# Reading a nanobody interface on an SOS response-associated peptidase

The surface in question is a shallow, mostly nonpolar patch on an SOS response-associated peptidase family protein from Sphingomonadaceae. The binder is a nanobody, a single antibody domain that reaches its target mainly through three loops, CDR1, CDR2 and CDR3.

Target sequence: KPLYNLRSEGRRFGNSASGGRCLIPVDGFYEFTAPEPGQKRKTKWIFTPAADGALAGDYLCIAGVWRTHESVGEAFTMLTGTPGPDVAPYHSRQVVLLSRAHWADWIAGVVPSADLIAPTPAGSLVAARA

Starting nanobody sequence: QVQLQESGGGLVQAGGSLRLSCAASGNISSIYVMGWYRQAPGKEREFVAAINRYGIAKYADSVKGRFTISRDNAKNTVYLQMNSLKPEDTAVYYCASNPGLYWGQGTQVTVSS

Co-folded model of the target and the binder:
């Protein structure tokens, strides 16, 4: 399914018969910075969990929402928000990442989304050139 | 591997100034961005300022206009000039570099009222 991003600020996200919250497991996520001098393409960076940070583990989970549509079936969207300290030097937006402690509360849909969505703490993510 | 060494912390009266330094060694050719973070007791480590290898700087809103980050490429060192210091700036200041997410050991800044 095509992926797109949805800004999370000022919105509420819940579960319903035709859509709801989901978790999108990934090994890492990409960000791009302006081309370096002498380069035409943007520089690509991968962000992965830091071993001793708040998101430590084998993979990350991006907060998402899904809906059913009669013509295309199920589709989902990744939420974005204010970047945490590790991403802020690279980009002005960040995919919303949820720690393992919050995965069940997110999926269940009973804890308000605003109480679970927050910038990731400093030291959570490691950047590398991709 | 990258090693980072901070210096320049200390005790200063409110309204005063300090200049922090962070010298990088090791695989310095891999460094894209260096920056400063701070952590007050009982609080999360927060972003202060960063500068990339091309001299482009970013600042947290709480320090804009008071702090200036700069770099000396010949010395592989970044500086944080902190002016108009407030008691709220009291924290351990950490230098960090990316990619790789390397941290220095931190230097204490204490601003007395």
């Amino acid at each position: 399914k095509p992926l797109y991003n949805l800004r999370s600020e000022g919105r509420r996200f819940g579960n319903s018969a035709s859509g709801g919250r989901c978790l999108i497991p990934v090994d890492g996520f990409y960000e791009f910075t302006a081309p370096e001098p002498g380069q035409k393409r943007k520089t690509k960076w991968i962000f992965t969990p830091a071993a001793d940070g708040a998101l430590a583990g084998d993979y990350l989970c991006i907060a998402g929402v899904w809906r059913t549509h009669e013509s295309v079936g199920e589709a989902f969207t990744m939420l974005t928000g204010t970047p945490g300290p590790d991403v802020a030097p690279y980009h002005s937006r960040q995919v919303v990442l949820l720690s393992r402690a919050h995965w069940a509360d997110w999926i269940a849909g009973v804890v308000p989304s605003a109480d679970l969505i927050a910038p990731t703490p400093a030291g959570s993510l490691v950047a590398a050139r991709a | 591997q990258v090693q980072l060494q901070e210096s320049g912390g200390g005790l200063v009266q409110a309204g005063g100034s300090l200049r922090l330094s962070c010298a990088a060694s090791g695989n310095i050719s891999s460094i894209y961005v260096m920056g400063w973070y701070r952590q007050a007791p009982g609080k999360e480590r927060e972003f202060v300022a960063a500068i990339n290898r091309y001299g482009i700087a970013k600042y947290a809103d709480s320090v804009k206009g008071r702090f200036t980050i700069s770099r000396d490429n010949a010395k592989n060192t970044v500086y944080l000039q902190m002016n108009s210091l407030k008691p709220e700036d009291t924290a351990v200041y950490y230098c960090a570099s990316n990619p790789g997410l390397y941290w220095g050991q931190g230097t204490q800044v204490t601003v007395s009222s």

Residues are counted straight along each chain shown, not by an antibody numbering scheme. In the starting model, the nanobody covers three neighboring areas of the target: a stretch from P85 to Y90, the tryptophan W45, and a strand running from L125 to R129. The charged residue E36 sits at the edge. Y32 and V33 in CDR1 meet the target's Y90, CDR2 lies over P89 and reaches E36, and CDR3 runs along the strand.

Every structure here is computed, and every statement about binding rests on how a structure prediction model scores the interface, not on a measurement. Each trial is compared with the reference, the best design so far, which at first is the starting nanobody.

## CDR3 against the strand, CDR2 against E36

Trial 1: what happens with Y32K/Y54W/N98S/L101Y? In the reference, the binder's Y32 packs against the target's W45 and Y90, Y54 hydrogen-bonds to E36 and also covers P37, N98 touches Y90, and L101 rests on G123 and V126.

Result: the variant is expected to be a weaker binder, so the reference stays. The model finds no reliable placement for it, and with four mutations together, none can be singled out.

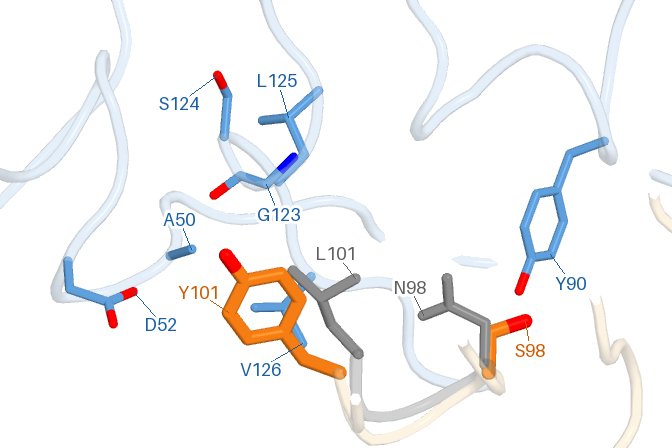
Mutations N98S and L101Y, with old side chains gray and new ones orange, laid onto the starting pose beside the target's Y90, G123 and V126 in blue. Only one of the repeated predictions is pictured each time, with dashes for its possible hydrogen bonds; a bond that most other predictions lack is treated as absent in the text.

Trial 2: can G100 in CDR3 become arginine, G100R? The glycine has no side chain, and its backbone hydrogen-bonds to the backbone of the target's A127.

Result: a weaker binder is predicted, and the reference is unchanged. The new contacts can't be read with confidence. Probably the long side chain is hard to fit where there was none.

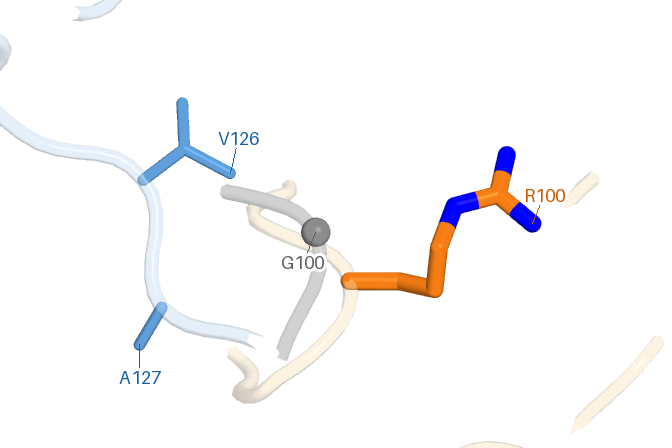
Mutation G100R beside the target's V126 and A127.

Trial 3: does Y54R suit the CDR2 position facing the target's E36? The tyrosine there makes a hydrogen bond to E36 and packs against E36 and P37.

Result: this too is expected to be a weaker binder, and it is not carried forward. Opposite charges should attract, so arginine near E36 looks reasonable on paper. The modelled pose is too uncertain to show why it falls short.

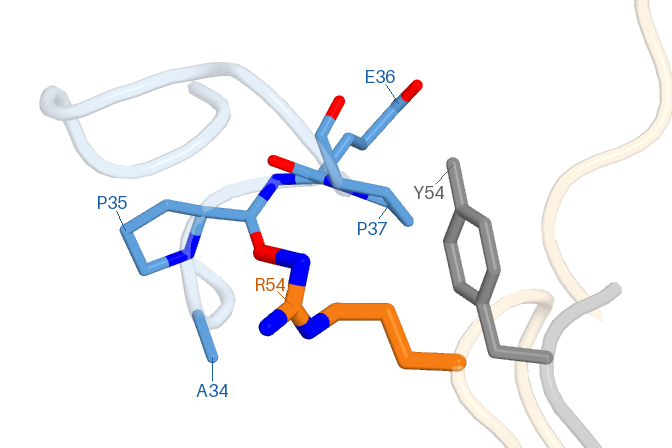
Mutation Y54R beside the target's A34, P35, E36 and P37.

Trial 4: what does Y32M/R53I/K58R/G100R do? The binder's Y32 covers W45 and Y90, R53 sits near the target's R129, a like charge, and the K58 side chain hydrogen-bonds to the backbone of A88 and P89. G100 pairs with A127 through its backbone.

Result: the reference holds, since the combination is expected to be a weaker binder. No dependable pose emerges. G100R also did worse alone, which may contribute here, but the other three mutations can't be judged separately.

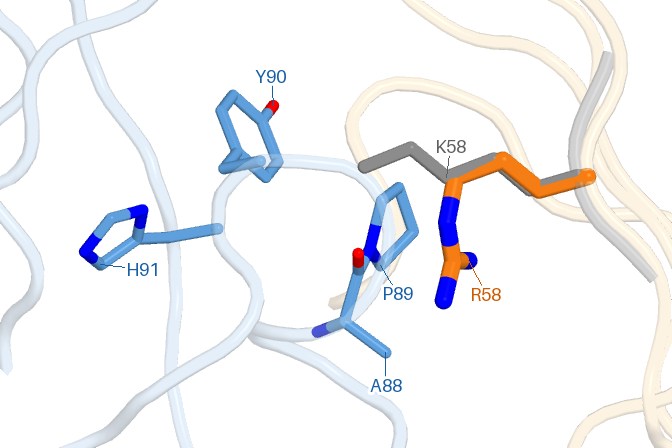
Mutation K58R laid onto the earlier pose, beside the target's A88, P89, Y90 and H91.

Trial 5: is a shorter, acidic side chain acceptable at the same glycine, G100D? The starting contact is again the backbone pairing with the target's A127.

Result: the prediction is a weaker binder, and the reference remains in place. The pose is again unclear. Arginine and aspartate carry opposite charges yet both do worse, so the likelier problem is having a side chain here at all.

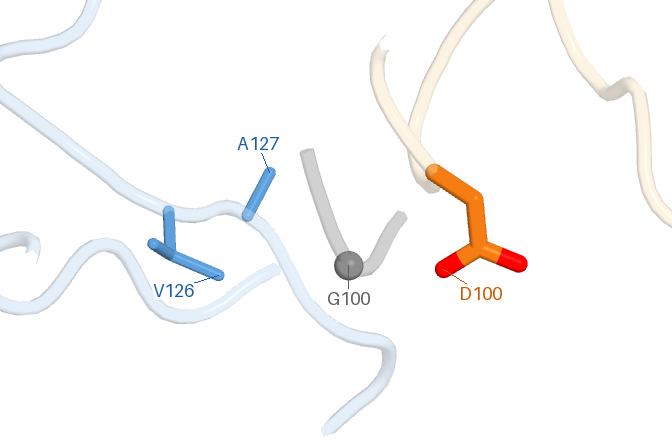
Mutation G100D beside the target's V126 and A127.

## The tip of CDR3 and the edge of CDR2

Trial 6: what changes with L101I, a swap between two nonpolar side chains of equal size? The leucine, near the end of CDR3, packs against the target's G123 and V126.

Result: the variant is expected to bind about as well, so the reference is kept. I101 only grazes L125, and both V33's contact with Y90 and G100's hydrogen bond to A127 disappear. The binder's F47 gains A88 and P89, which may offset those losses.

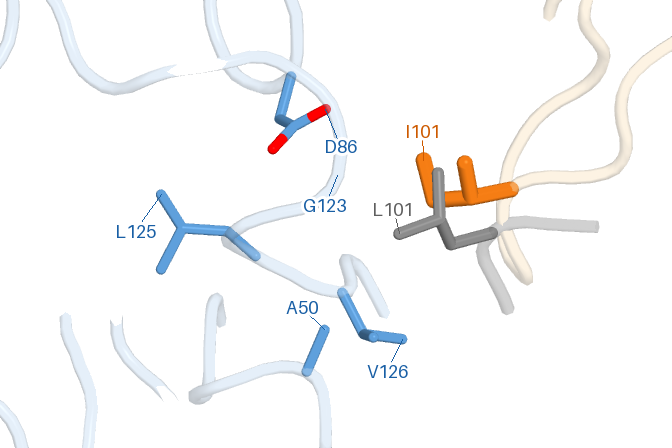
Mutation L101I beside the target's D86, G123, L125 and V126.

Trial 7: how much rides on the hydroxyl of Y54, which Y54F removes? In the reference this tyrosine hydrogen-bonds to the target's E36 and packs on E36 and P37.

Result: a weaker binder is expected, and the reference does not change. The model gives no trustworthy new contacts. Phenylalanine keeps the ring but can't make the tyrosine's hydrogen bond, a plausible part of the loss.

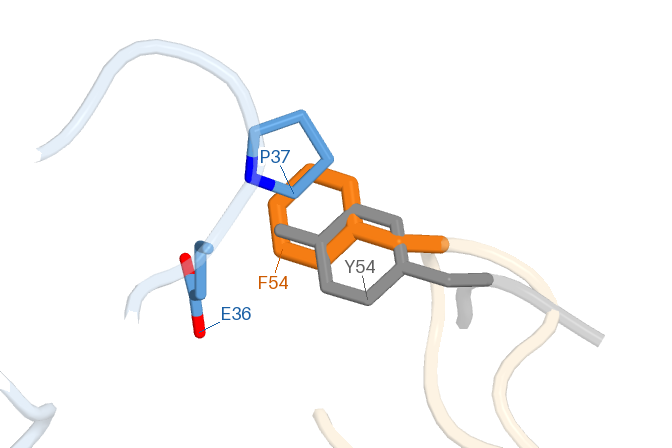
Mutation Y54F beside the target's E36 and P37.

Trial 8: does reversing the charge at CDR2 position 53, R53D, help beside the target's R129? The binder's arginine sits close to that like-charged residue.

Result: R53D is expected to make a weaker binder and is set aside. Aspartate should ease the repulsion from R129, so simple charge matching does not account for this outcome, and the uncertain pose offers no other explanation.

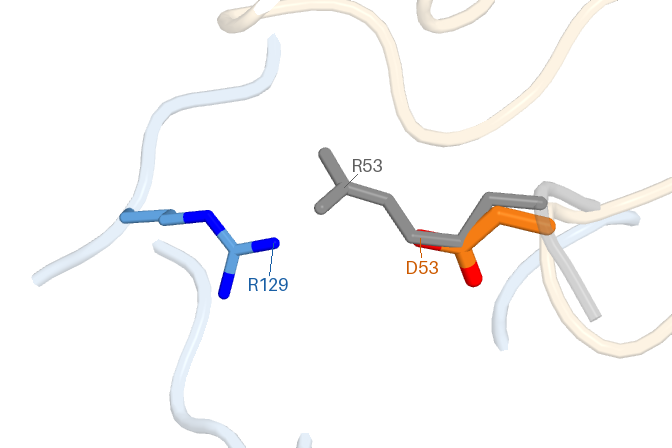
Mutation R53D laid onto the earlier pose, beside the target's R129.

## From the P89 patch to W45

Trial 9: what follows from A57T/K58Y/N98D/P99S? A57 has no steady contact with the target. K58 bonds to the backbone of A88 and P89, N98 touches Y90, and P99 packs against W45, A127 and A128.

Result: the reference survives, as this variant is predicted to be a weaker binder. Its placement is unresolved, and the four mutations can't be untangled.

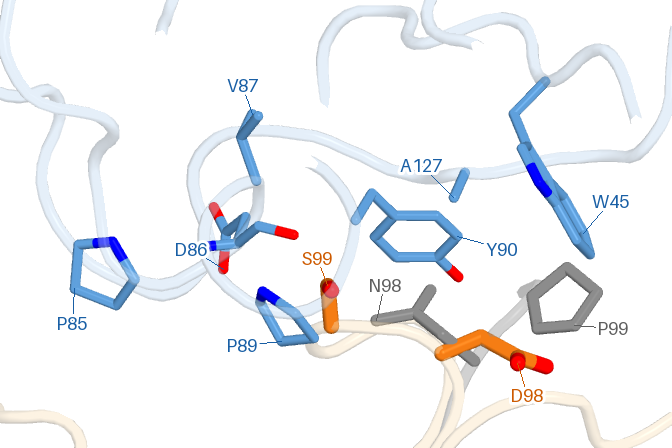
Mutations N98D and P99S laid onto the earlier pose, beside the target's W45, P89, Y90 and A127.

Trial 10: what about K58L/N98M/P99Y/L101H? These binder positions cover the target's A88 and P89 (K58), Y90 (N98), W45 with A127 and A128 (P99), and G123 with V126 (L101).

Result: once more the variant is expected to be a weaker binder, leaving the reference as it was. The model can't settle its contacts. Nothing here shows whether leucine at 58 helps or hurts by itself.

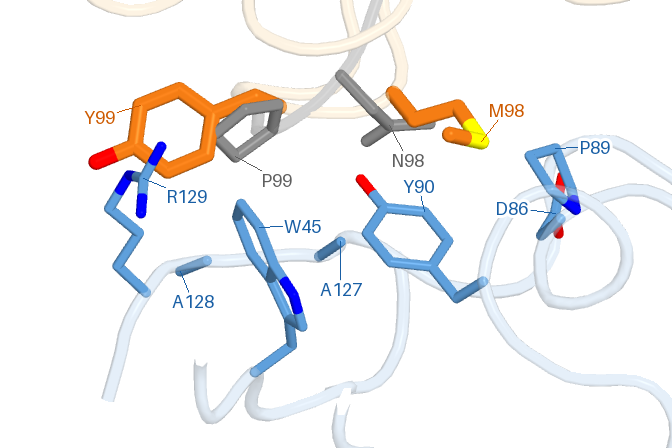
Mutations N98M and P99Y laid onto the earlier pose, beside the target's W45, Y90, A127 and A128.

Trial 11: can P99 alone become arginine, P99R? The proline is compact and nonpolar, and it packs on the target's W45, A127 and A128.

Result: P99R is expected to be a weaker binder, so the proline stays in the reference. No firm pose is available, but a long charged side chain is probably a poor match for these nonpolar neighbors.

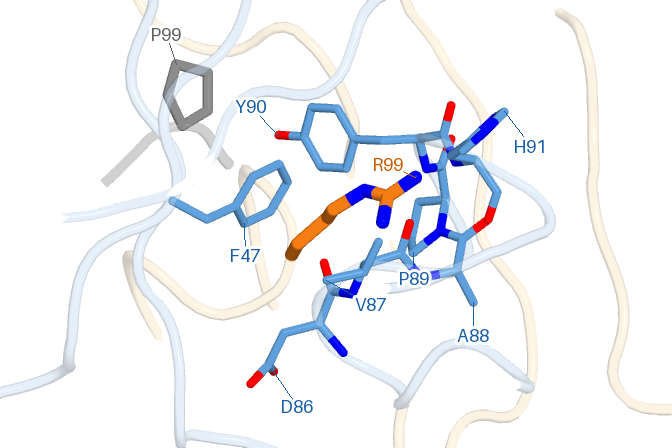
Mutation P99R laid onto the earlier pose, beside the target's F47, A88, P89 and Y90.

Trial 12: what does K58I do at the end of CDR2? The lysine side chain hydrogen-bonds to the backbone of the target's A88 and P89 and packs on P89.

Result: K58I is expected to be a stronger binder and becomes the new reference. I58 packs on P85, A88 and P89, and the binder's N52 gains a hydrogen bond to the backbone of P89. Y54 loses its bond to E36 and its contact with P37, while Y37 lets go of P85. A nonpolar side chain likely suits this nonpolar patch.

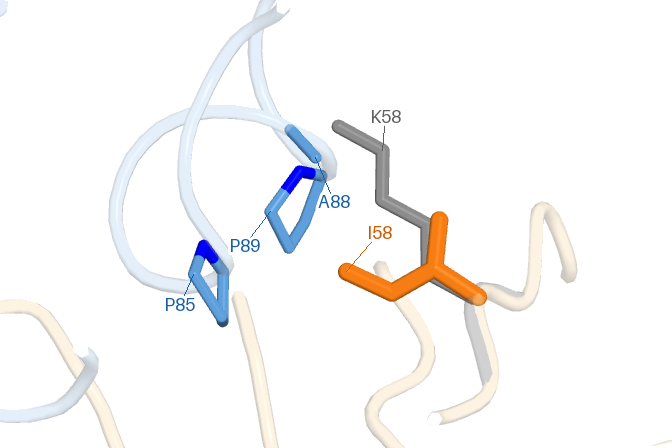
Mutation K58I, with the old binder laid onto the new pose, beside the target's P85, A88 and P89.

## Around R129 and the CDR2 tip

Trial 13: what does S30A/R53K/A57T/L101W bring? In the reference, S30 and A57 have no steady contact, R53 forms a salt bridge with the target's E36 while sitting near R129, and L101 packs on V126.

Result: the four together are expected to make a stronger binder, and all are carried forward. W101 now packs on D86 and G123, and its side chain hydrogen-bonds to the backbone of L125. The backbone of A30 bonds to R129. K53 remains near R129 without the salt bridge, and T57 still touches nothing steadily. I58 loses P85 and P99 loses A127. The larger tryptophan may help, but the gain can't be assigned to it alone.

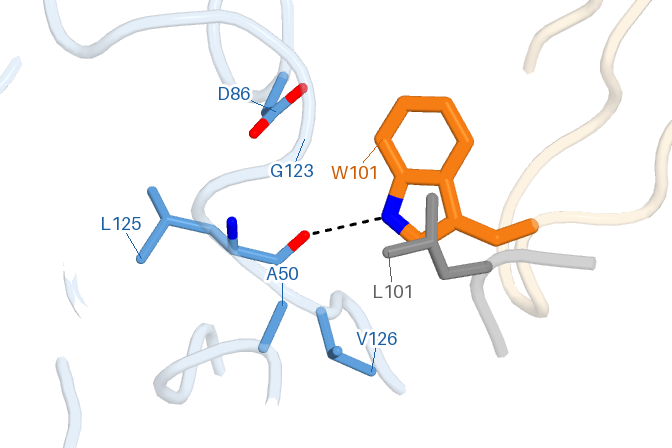
Mutation L101W beside the target's D86, G123, L125 and V126.

Trial 14: how does Y54D fare in this new setting? The binder's Y54 now hydrogen-bonds through its side chain to the backbone of the target's P35.

Result: the variant is expected to be a far stronger binder, and it becomes the reference. D54 makes only a slight contact with A34, so the contacts do not explain so large a gain.

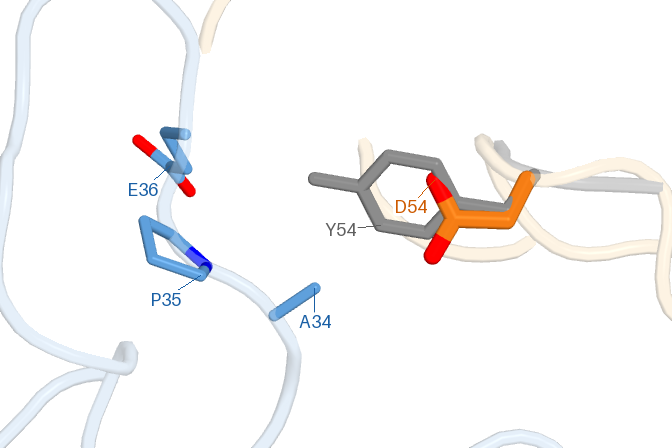
Mutation Y54D beside the target's A34, P35 and E36.

## CDR1 and the start of CDR3

Trial 15: can the small side chain of Y32T replace the tyrosine in CDR1? Y32 packs against the target's T33, W45 and Y90.

Result: a far weaker binder is expected, so Y32 stays in the reference. The pose is lost to confident reading. Threonine has no aromatic ring and is probably too small to cover the same residues.

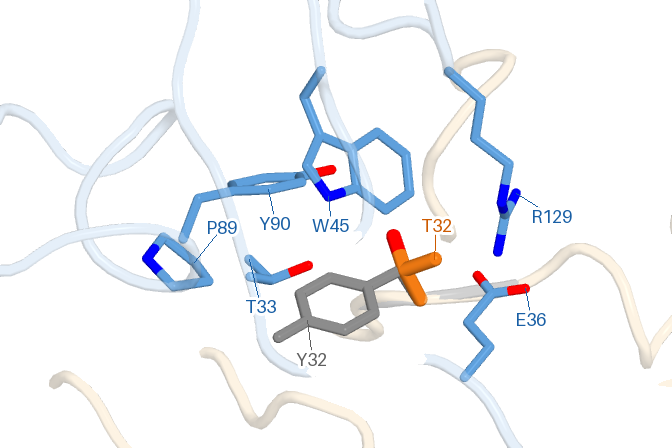
Mutation Y32T laid onto the earlier pose, beside the target's T33, W45 and Y90.

Trial 16: does a bulkier side chain matter in A30I? A30 bonds to the target's R129 through its backbone.

Result: no real change in binding is expected, and the reference keeps A30. I30 makes the same hydrogen bond, which is reasonable because the backbone, not the side chain, provides it.

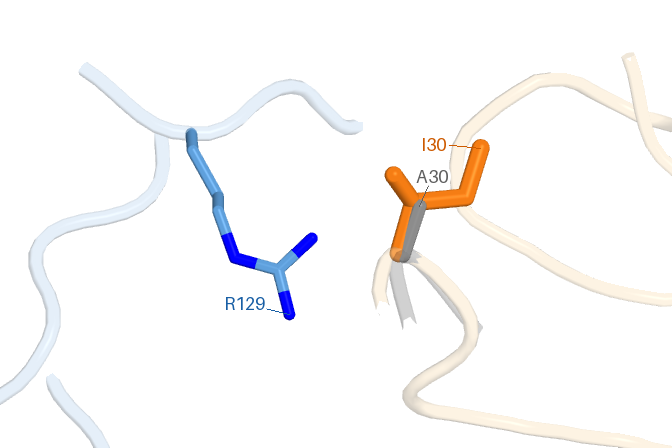
Mutation A30I beside the target's R129.

Trial 17: what if N98, at the start of CDR3, becomes nonpolar in N98I? The asparagine makes only a light contact with the target's Y90.

Result: N98I is expected to be a far weaker binder, and the reference stands. The new pose is unclear, and so slight a starting contact does not explain the size of the drop.

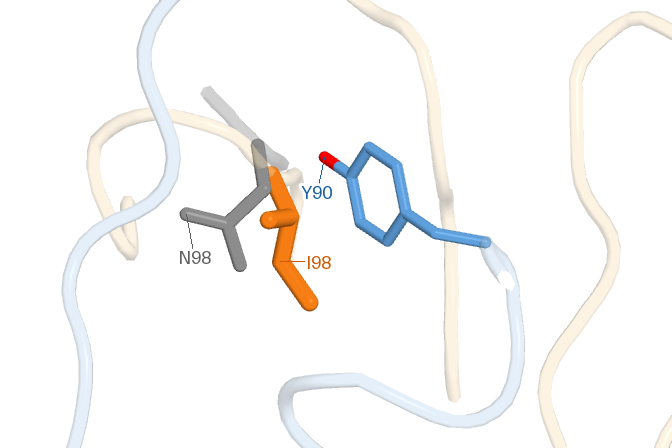
Mutation N98I beside the target's Y90.

The best design overall is therefore the one reached with Y54D. It differs from the start by S30A/R53K/Y54D/A57T/K58I/L101W and is expected to be a far stronger binder than the starting nanobody.

Final nanobody sequence: QVQLQESGGGLVQAGGSLRLSCAASGNISAIYVMGWYRQAPGKEREFVAAINKDGITIYADSVKGRFTISRDNAKNTVYLQMNSLKPEDTAVYYCASNPGWYWGQGTQVTVSS

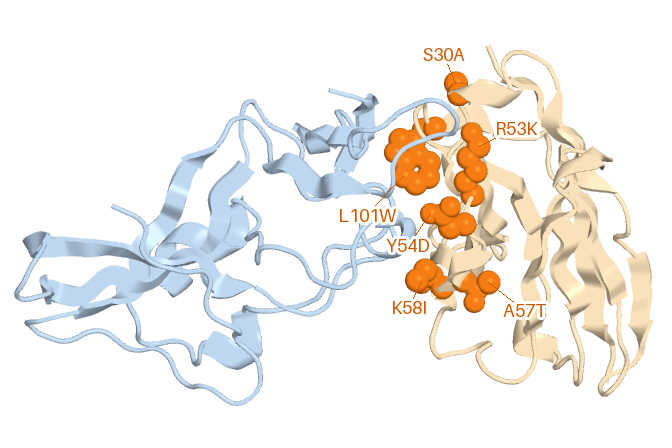
The whole final complex, with the target pale blue, the binder pale orange and the changed side chains as orange spheres.

## What this target wants from a binder

The predictions favor an aromatic side chain at binder position 32, where tyrosine covers the target's T33, W45 and Y90. Position 58 favors nonpolar isoleucine against A88 and P89. Leucine there appears only in a losing combination, so it remains an open question.

In CDR3, the predictions favor keeping N98, although its contact is light, and keeping compact P99 against W45. Position 100 should stay glycine, since both charged replacements do worse. Its hydrogen bond to A127 seems less essential, because L101I loses it at little cost. At 101, leucine and isoleucine come out even, and tryptophan arrives in a winning group, making it promising but not proven alone.

At position 54, aspartate is strongly favored in the improved design, while arginine and phenylalanine do worse in the original one. The setting may matter, and the reason is unknown. At 53, a basic residue is the safer choice: aspartate does worse despite the nearby R129, and lysine is accepted only as part of a group. Position 30 tolerates alanine or isoleucine, as its backbone makes the contact.

What to avoid, then, is any side chain at 100, arginine at 99, isoleucine at 98 and the loss of the ring at 32.